# Designing a minibinder against an archaeal 3,4-dihydroxy-2-butanone 4-phosphate synthase

A lysine stands out at this site, a positive charge on a helix among aspartates and glutamate. It belongs to the target, an archaeal 3,4-dihydroxy-2-butanone 4-phosphate synthase, and the binder facing it is a helical protein of 63 residues. All structures and outcomes here are computed predictions, not laboratory measurements.

Target sequence: MIKRAIESFKKGEIVLIFDDDNRERETDMILAAEFITPQHMTTIRNDAGGLVCVPISSKISDKLGIPFMTDVMEAASDKYPVLTSLSPTDIPYDEKSAFSITVNHRKTFTGITDNDRAYTIKELGLLCKKGNFADFGNNFRSPGHVTLLRASEGHVLKRKGHTEMSVALAEMAGLTEVAVCCEMMDDVTGNSMTTADVAEYAKKNDLVFLSGAELIEGYHEFKDI

Starting binder: MEVFEQLLRELAQVRNLAQLARFDKRFDAAMKELKRTGQMGPGAQRMNSIIWKMMRRMRKAMQ

Predicted structure:
Amino acid sequence: MIKRAIESFKKGEIVLIFDDDNRERETDMILAAEFITPQHMTTIRNDAGGLVCVPISSKISDKLGIPFMTDVMEAASDKYPVLTSLSPTDIPYDEKSAFSITVNHRKTFTGITDNDRAYTIKELGLLCKKGNFADFGNNFRSPGHVTLLRASEGHVLKRKGHTEMSVALAEMAGLTEVAVCCEMMDDVTGNSMTTADVAEYAKKNDLVFLSGAELIEGYHEFKDI
Amino acid sequence: MEVFEQLLRELAQVRNLAQLARFDKRFDAAMKELKRTGQMGPGAQRMNSIIWKMMRRMRKAMQ
Repeated sequence: MIKRAIESFKKGEIVLIFDDDNRERETDMILAAEFITPQHMTTIRNDAGGLVCVPISSKISDKLGIPFMTDVMEAASDKYPVLTSLSPTDIPYDEKSAFSITVNHRKTFTGITDNDRAYTIKELGLLCKKGNFADFGNNFRSPGHVTLLRASEGHVLKRKGHTEMSVALAEMAGLTEVAVCCEMMDDVTGNSMTTADVAEYAKKNDLVFLSGAELIEGYHEFKDI
Repeated sequence: MEVFEQLLRELAQVRNLAQLARFDKRFDAAMKELKRTGQMGPGAQRMNSIIWKMMRRMRKAMQ
């Protein structure tokens, strides 16, 4: 399954990844940021419906200079004491948030449309692919409508979230470690889409669907550990 | 697109799980034909998603 996922990801296709029964118990639509199109955004908006995020590897995040949002909030807490009151010490499945800042590309209009979000995401992927990190502030502004996620160093070896899975898949595919992810929601129940319904969706749309466990095992083999 | 208008008319006549299962087979066959003939463009993909969601909602309501 992992080999098929890597091949699909290299082609710019959406891959579906379920994390774990003991984590979020969610399936995300995931693709490489450098391949995103407005049609991908339309598909994600219609068929996933969750929060569209951009996972970025630790190494690329350092080059961009983007922080964990919790670090920003801590640094500002003397001026804005409410931020201390809001400290996220009680997350039931994870000790650390992957959230970083939000951005729009400066050339977008509102920043929220399928065209604008695809442009922001695509241009960020291409900027990172080209290594033009000094241009990040020239081309992007914050806050925005595209949420950046900062992956843990070591990817899935350190943290087993969709953030790390996304960039691990990009690494295995030989692509720039900037991805797109969005949770698949169930508009009938108001909850996450079940794995049974995801499997049906994947079959009907010729998409690869794999578990986080399968991805993590494949990543261990890829790193030869 | 004419195939999706026909599919929607057929779906509107579905009243039970057995009829829905027969519709699902018809729907899958129609989508396979569109893929085979290169007719699965953005509009067709959107209609595919809409019909799948409608079927899933109906299936859950009939259970």

That lysine, Lys204, initially forms salt bridges with Asp24 and Asp28 on the binder's helix 2. Helix 3 lays Trp52 against it and presents basic side chains to the target's Asp186, Asp187, Asp197 and Glu200. Each trial mutates the best binder so far, called the parent.

## Trial 1: Gln45 to Glu

Gln45, on helix 3, grazes the target's Gln39. Does changing it to Glu do anything to binding?

Result: Yes, it weakens predicted binding, and the parent stays. The variant has no reliable pose. An added negative charge may suit this acidic surface poorly.

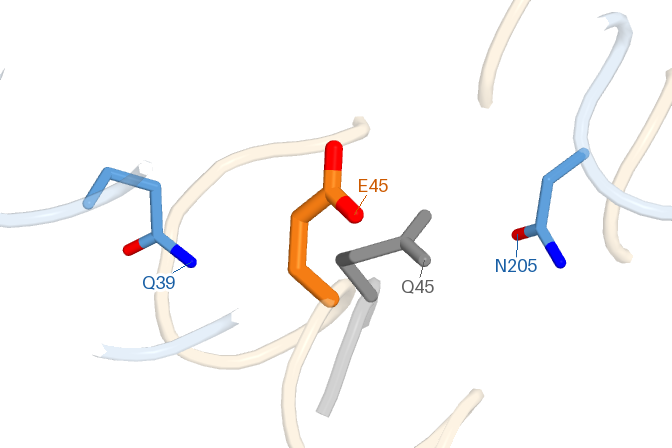
Gln45 to Glu, with the old side chain in gray, the new one in orange, and target Gln39 and Asn205 in blue. Each close-up shows one of several predicted models, with close polar atoms joined by dashes; only those that persist from model to model count as bonds in the text.

## Trial 2: Asp24 to Asn and Arg57 to Lys

Asp24 pairs with target Lys204 but lies near the like-charged Glu200. Arg57, on helix 3, pairs with Asp187 and rests on Val188 in a target loop. True or false: Asn24 and Lys57 make a weaker binder?

Result: False; predicted binding barely shifts, so the parent stays. Asn24 hydrogen-bonds to Lys204, Lys57 keeps only Val188, and binder Trp52 loses its hydrogen bond to Glu200. Reduced repulsion may offset the lost interactions.

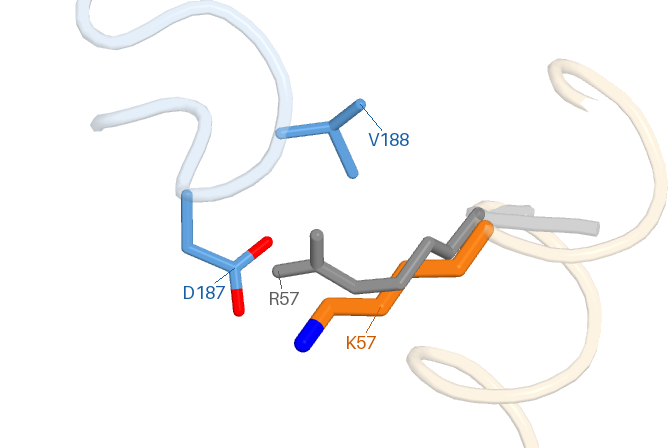
Arg57 to Lys beside target Asp187 and Val188.

## Trial 3: Asp28 to Gln and Arg57 to Trp

Asp28 and Arg57 form salt bridges with target Lys204 and Asp187, respectively. Can you tell whether Gln28 and Trp57 improve affinity?

Result: No, predicted affinity drops, and the pair is discarded. No dependable pose emerges. Removing charge pairs from both helices is a plausible cause, though neither mutation can be singled out.

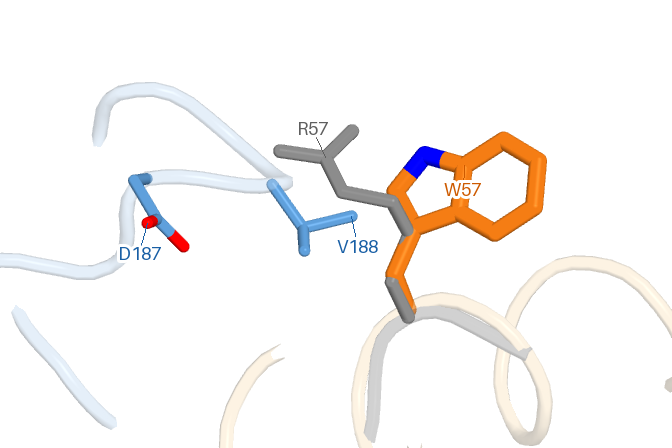
Arg57 to Trp beside target Asp187 and Val188.

## Trial 4: Asn48 to Phe

Asn48, on helix 3, hydrogen-bonds to target Asn205. Does Phe here affect binding at all?

Result: Yes, it strengthens predicted binding, and this variant becomes the parent. Phe48 makes no lasting target contact, but binder Phe27 now packs against Lys204. The benefit may be indirect, with the new ring adjusting how the helices sit.

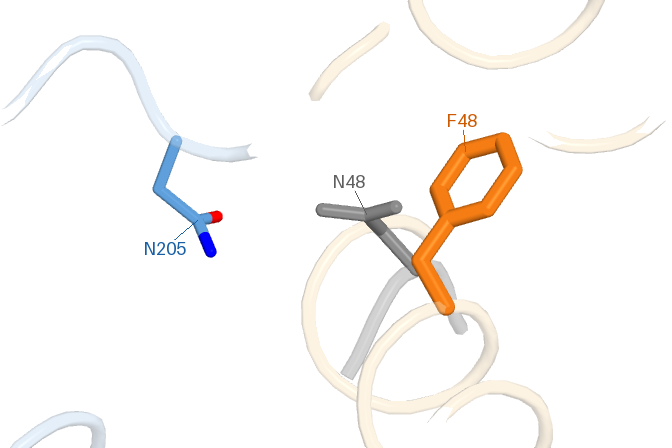
Asn48 to Phe near target Asn205.

## Trial 5: Val14 to Ala

Val14 lies in a binder loop, with no persistent target contact. True or false: trimming it to Ala weakens binding?

Result: False, the binder is predicted to be stronger, and Ala14 is carried forward. It also stays clear of the target, so contacts do not explain the gain.

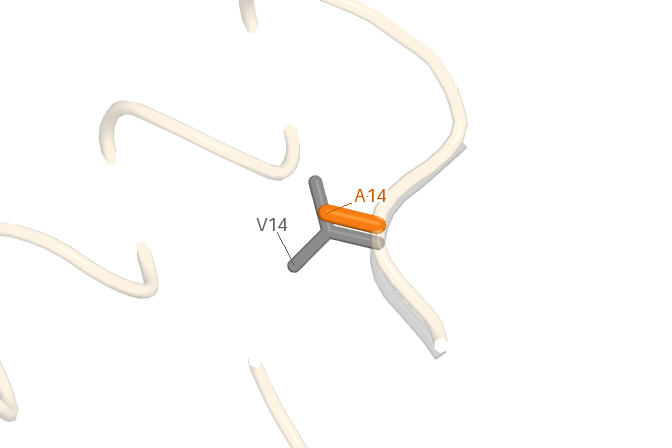
Val14 to Ala, with no target residue close enough to draw.

## Trial 6: Met55 to Arg and Arg59 to Pro

On helix 3, Met55 brushes target Glu200 and Lys204, while Arg59 forms a salt bridge with Glu200. Would you expect Arg55 and Pro59 to improve affinity?

Result: No, predicted affinity drops sharply, and the parent stays. The binder cannot be placed with confidence. Proline removes a charge and probably distorts the helix, while Arg55 may be repelled by Lys204.

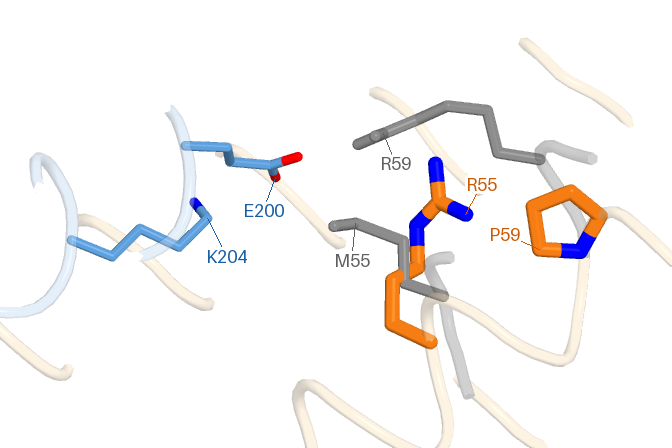
Met55 to Arg and Arg59 to Pro near target Glu200 and Lys204.

## Trial 7: Asp24 to Tyr and Arg57 to Ile

Asp24 still pairs with target Lys204, and Arg57 meets target Asp187 and Val188. Do Tyr24 and Ile57 change binding?

Result: Yes, they greatly weaken predicted binding and are dropped. The pose is uncertain. Neither side chain can form a salt bridge, and either may fit awkwardly.

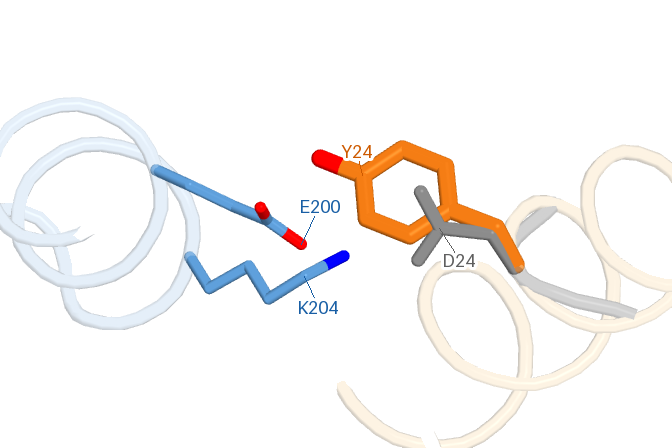
Asp24 to Tyr, laid onto the parent's pose, near target Glu200 and Lys204.

## Trial 8: Phe27 to Val and Arg57 to Asn

Phe27, on helix 2, leans on target Lys204, while Arg57 holds the target's Asp187 and Val188. True or false: Val27 and Asn57 weaken binding?

Result: True, predicted binding is far weaker, and the parent stays. Val27 loses Lys204, and Asn57 retains only Val188. The binder's Met31 and Lys35 also let go of Lys204, and its Lys60 leaves Val188, suggesting that both helices loosen.

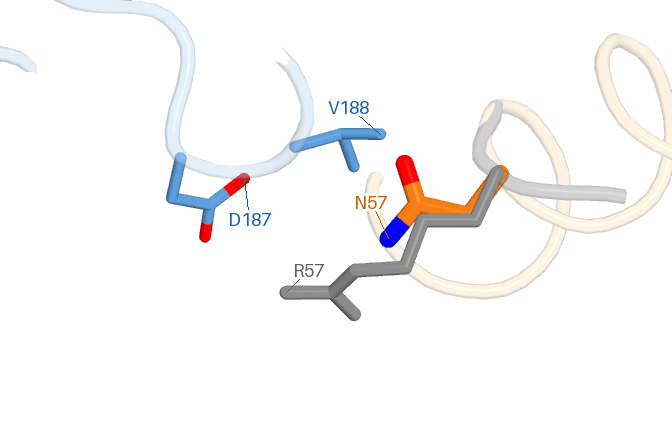
Arg57 to Asn beside target Asp187 and Val188.

## Trial 9: Trp52 to His

Trp52 nestles against target Met193, Glu200, Tyr201 and Lys204, and hydrogen-bonds to Glu200. Can you say whether His improves affinity?

Result: No, predicted affinity falls steeply, so Trp52 stays. His52 keeps the hydrogen bond but loses Met193 and Tyr201, and binder Lys35 releases the Lys204 backbone. The broad surface of the indole ring appears to supply what the hydrogen bond alone cannot.

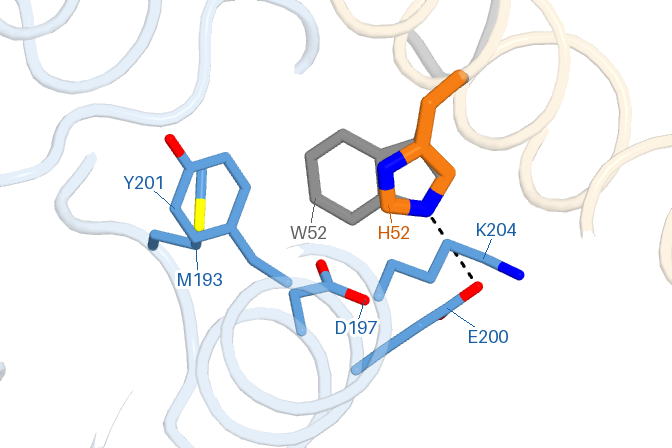
Trp52 to His among target Met193, Asp197, Glu200, Tyr201 and Lys204.

## Trial 10: Lys53 to Ser and Lys60 to Arg

On helix 3, Lys53 hydrogen-bonds to the backbone of target Asn46. Lys60 pairs with target Asp186 and Asp197 and touches Val188. Do Ser53 and Arg60 do anything to binding?

Result: Yes, they strengthen predicted binding, and both are kept. Ser53 hydrogen-bonds to target Asp187, while Arg60 only skims Asp186, Val188 and Thr189. Binder Arg56 engages Asp187 and Val188, and Trp52 gains packing with Asp197, although Arg57 loses its salt bridge. The small serine may let the helix settle against the loop, but the mutations' shares are unknown.

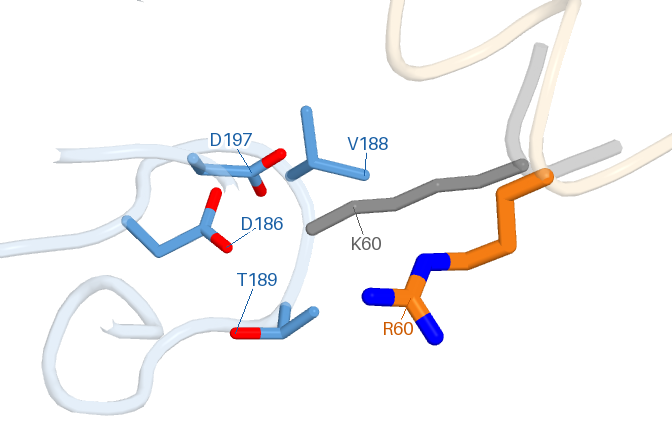
Lys60 to Arg near target Asp186, Val188, Thr189 and Asp197.

## Trial 11: Phe27 to Trp and Gln45 to Arg

Phe27 rests on target Lys204, and Gln45 now hydrogen-bonds to target Thr43. True or false: Trp27 and Arg45 make a weaker binder?

Result: False; predicted binding hardly moves, and the parent stays. Trp27 keeps Lys204, while Arg45 only grazes target Gln39 and Thr43. Binder Phe48 gains packing with target Tyr201, Lys204 and Asn205, but Met31 and Trp52 lose Lys204, and Trp52 loses its bond to Glu200. Gains and losses seem to cancel.

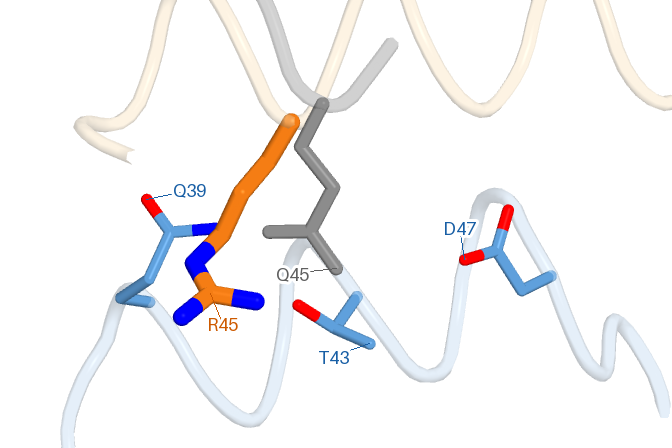
Gln45 to Arg near target Gln39, Thr43 and Asp47.

## Trial 12: Asp24 to Asn and Arg60 to Tyr

Asp24 pairs with target Lys204 close to Glu200, and Arg60 lightly touches the target loop. Would Asn24 and Tyr60 improve affinity?

Result: Yes, predicted affinity improves, giving a new parent. Asn24 hydrogen-bonds to Glu200 and Lys204. Tyr60 hydrogen-bonds to target Asp186 and Asp197 and lies against Val188 and Thr189. Elsewhere, binder Gln45 bonds to Gln39 and Arg59 pairs with Asp197, while Arg57 loses a bond to the Asp187 backbone. Relieved repulsion and a better fit to the loop may both contribute.

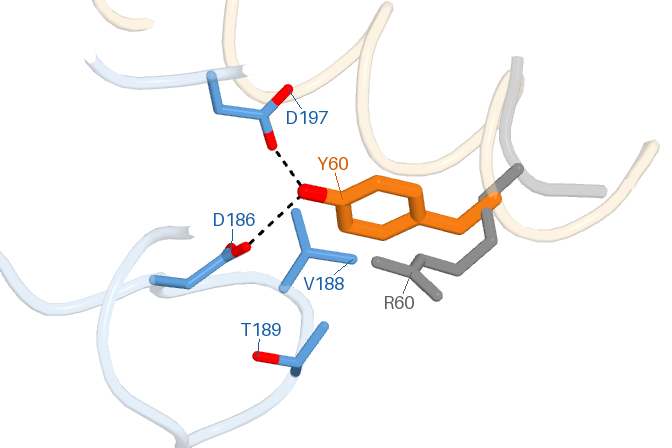
Arg60 to Tyr near target Asp186, Val188, Thr189 and Asp197.

## Trial 13: Asp28 to Asn and Arg57 to Lys

Asp28 pairs with target Lys204, and Arg57 now simply rests on target Val188. Do Asn28 and Lys57 affect binding at all?

Result: Yes, predicted binding is much weaker, and the parent stays. No reliable pose is found. Lys57 was tolerated in trial 2, so suspicion falls on losing Asp28's charge, although the parent has since changed.

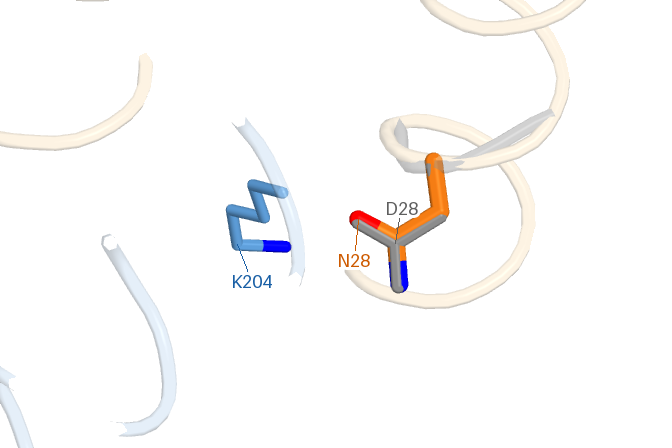
Asp28 to Asn, laid onto the parent's pose, beside target Lys204.

## Trial 14: Arg57 to Asp

Arg57 touches target Val188, next to Asp187. True or false: Asp at this position weakens binding?

Result: True, predicted binding becomes far weaker, so Arg57 stays. The variant lacks a trustworthy pose. A carboxylate is probably repelled by the acidic loop, suggesting that charge matters even without a salt bridge.

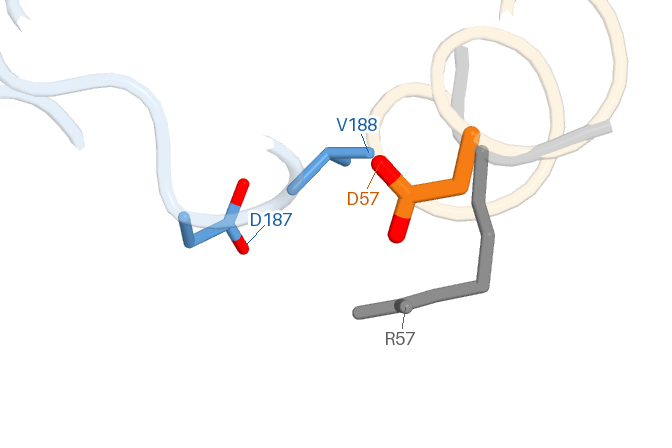
Arg57 to Asp, laid onto the parent's pose, beside target Asp187 and Val188.

## Trial 15: Phe27 to Gly

Phe27 lays its ring against target Lys204. Can you tell whether Gly improves affinity?

Result: No, predicted affinity drops steeply, and Phe27 is retained. The binder's placement becomes uncertain. Glycine offers no side chain for packing and may also destabilize helix 2.

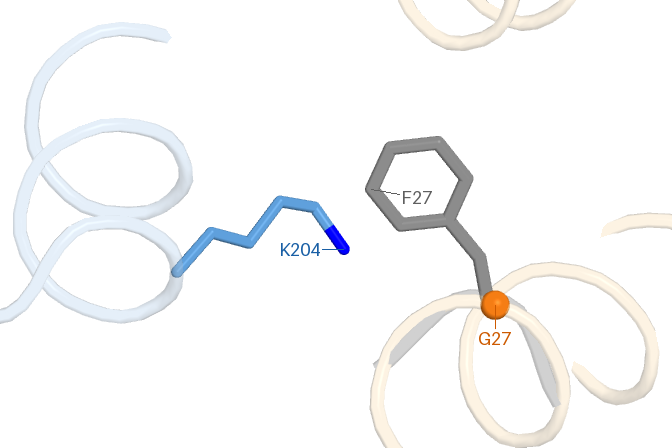
Phe27 to Gly, laid onto the parent's pose, beside target Lys204.

## Trial 16: Asp28 to Ile

Asp28 forms a salt bridge with target Lys204. Does Ile here do anything to binding?

Result: Yes, it severely weakens predicted binding, and the parent stays. No convincing pose appears. Together with the paired mutations to Gln and Asn, this suggests that the position needs a negative charge.

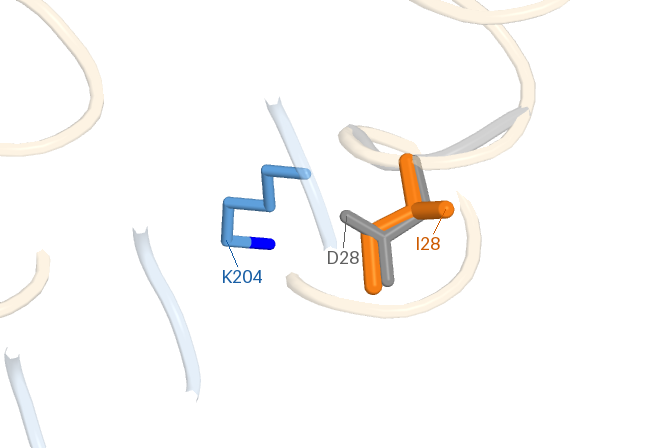
Asp28 to Ile, laid onto the parent's pose, beside target Lys204.

## Trial 17: Phe27 to Ala and Arg59 to Gln

Phe27 contacts target Lys204, and Arg59 bridges target Asp197 and Glu200. True or false: Ala27 and Gln59 make a weaker binder?

Result: True, it is predicted to be far weaker, and neither is kept. The pose is unresolved. Losing the ring, the salt bridges or both could be responsible.

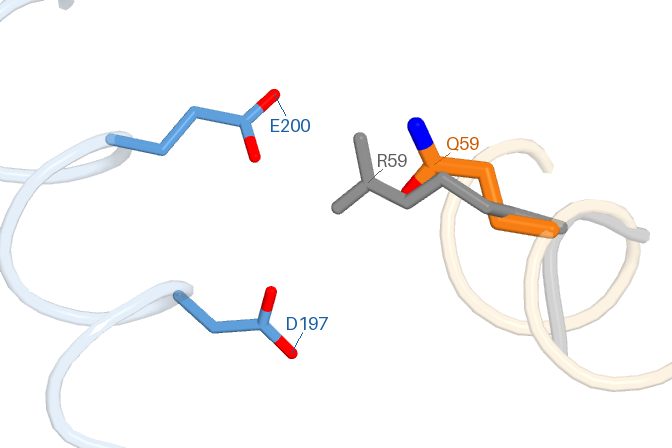
Arg59 to Gln, laid onto the parent's pose, near target Asp197 and Glu200.

## What this target wants from a binder

The best design comes from trial 12. It carries Val14 to Ala, Asp24 to Asn, Asn48 to Phe, Lys53 to Ser and Lys60 to Tyr, and is predicted to bind far better than the start, with a confidently modelled interface.

Final binder: MEVFEQLLRELAQARNLAQLARFNKRFDAAMKELKRTGQMGPGAQRMFSIIWSMMRRMRYAMQ

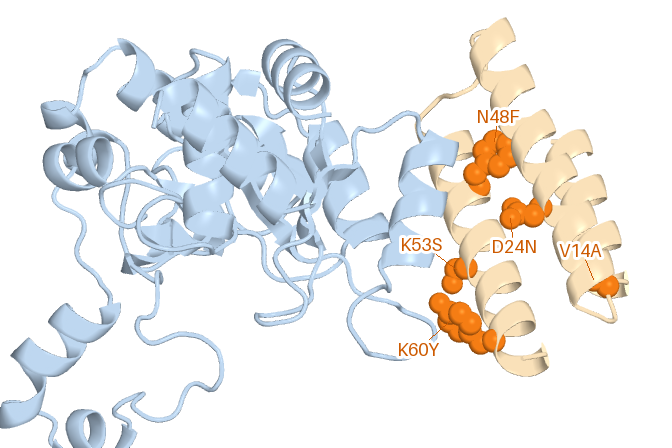
The final complex, with the target pale blue, the binder pale orange, and side chains that differ from the start as orange spheres.

On helix 2, the predictions favor surrounding target Lys204 with an aromatic ring at 27, a carboxylate at 28 and, at least alongside Tyr60, a neutral amide at 24. Met31 and Lys35 add supporting contacts.

On helix 3, they favor tryptophan at 52 and arginines at 56, 57 and 59 facing the acidic patch, though 56 was never varied. A small polar residue at 53 and tyrosine at 60 appear to suit the target loop, each tested only in a pair. Phe48 and Ala14 help without steady target contact.

The predictions disfavor acidic residues at 45 or 57, small side chains at 27, a smaller ring at 52, loss of the charge at 28 and, probably, proline within helix 3.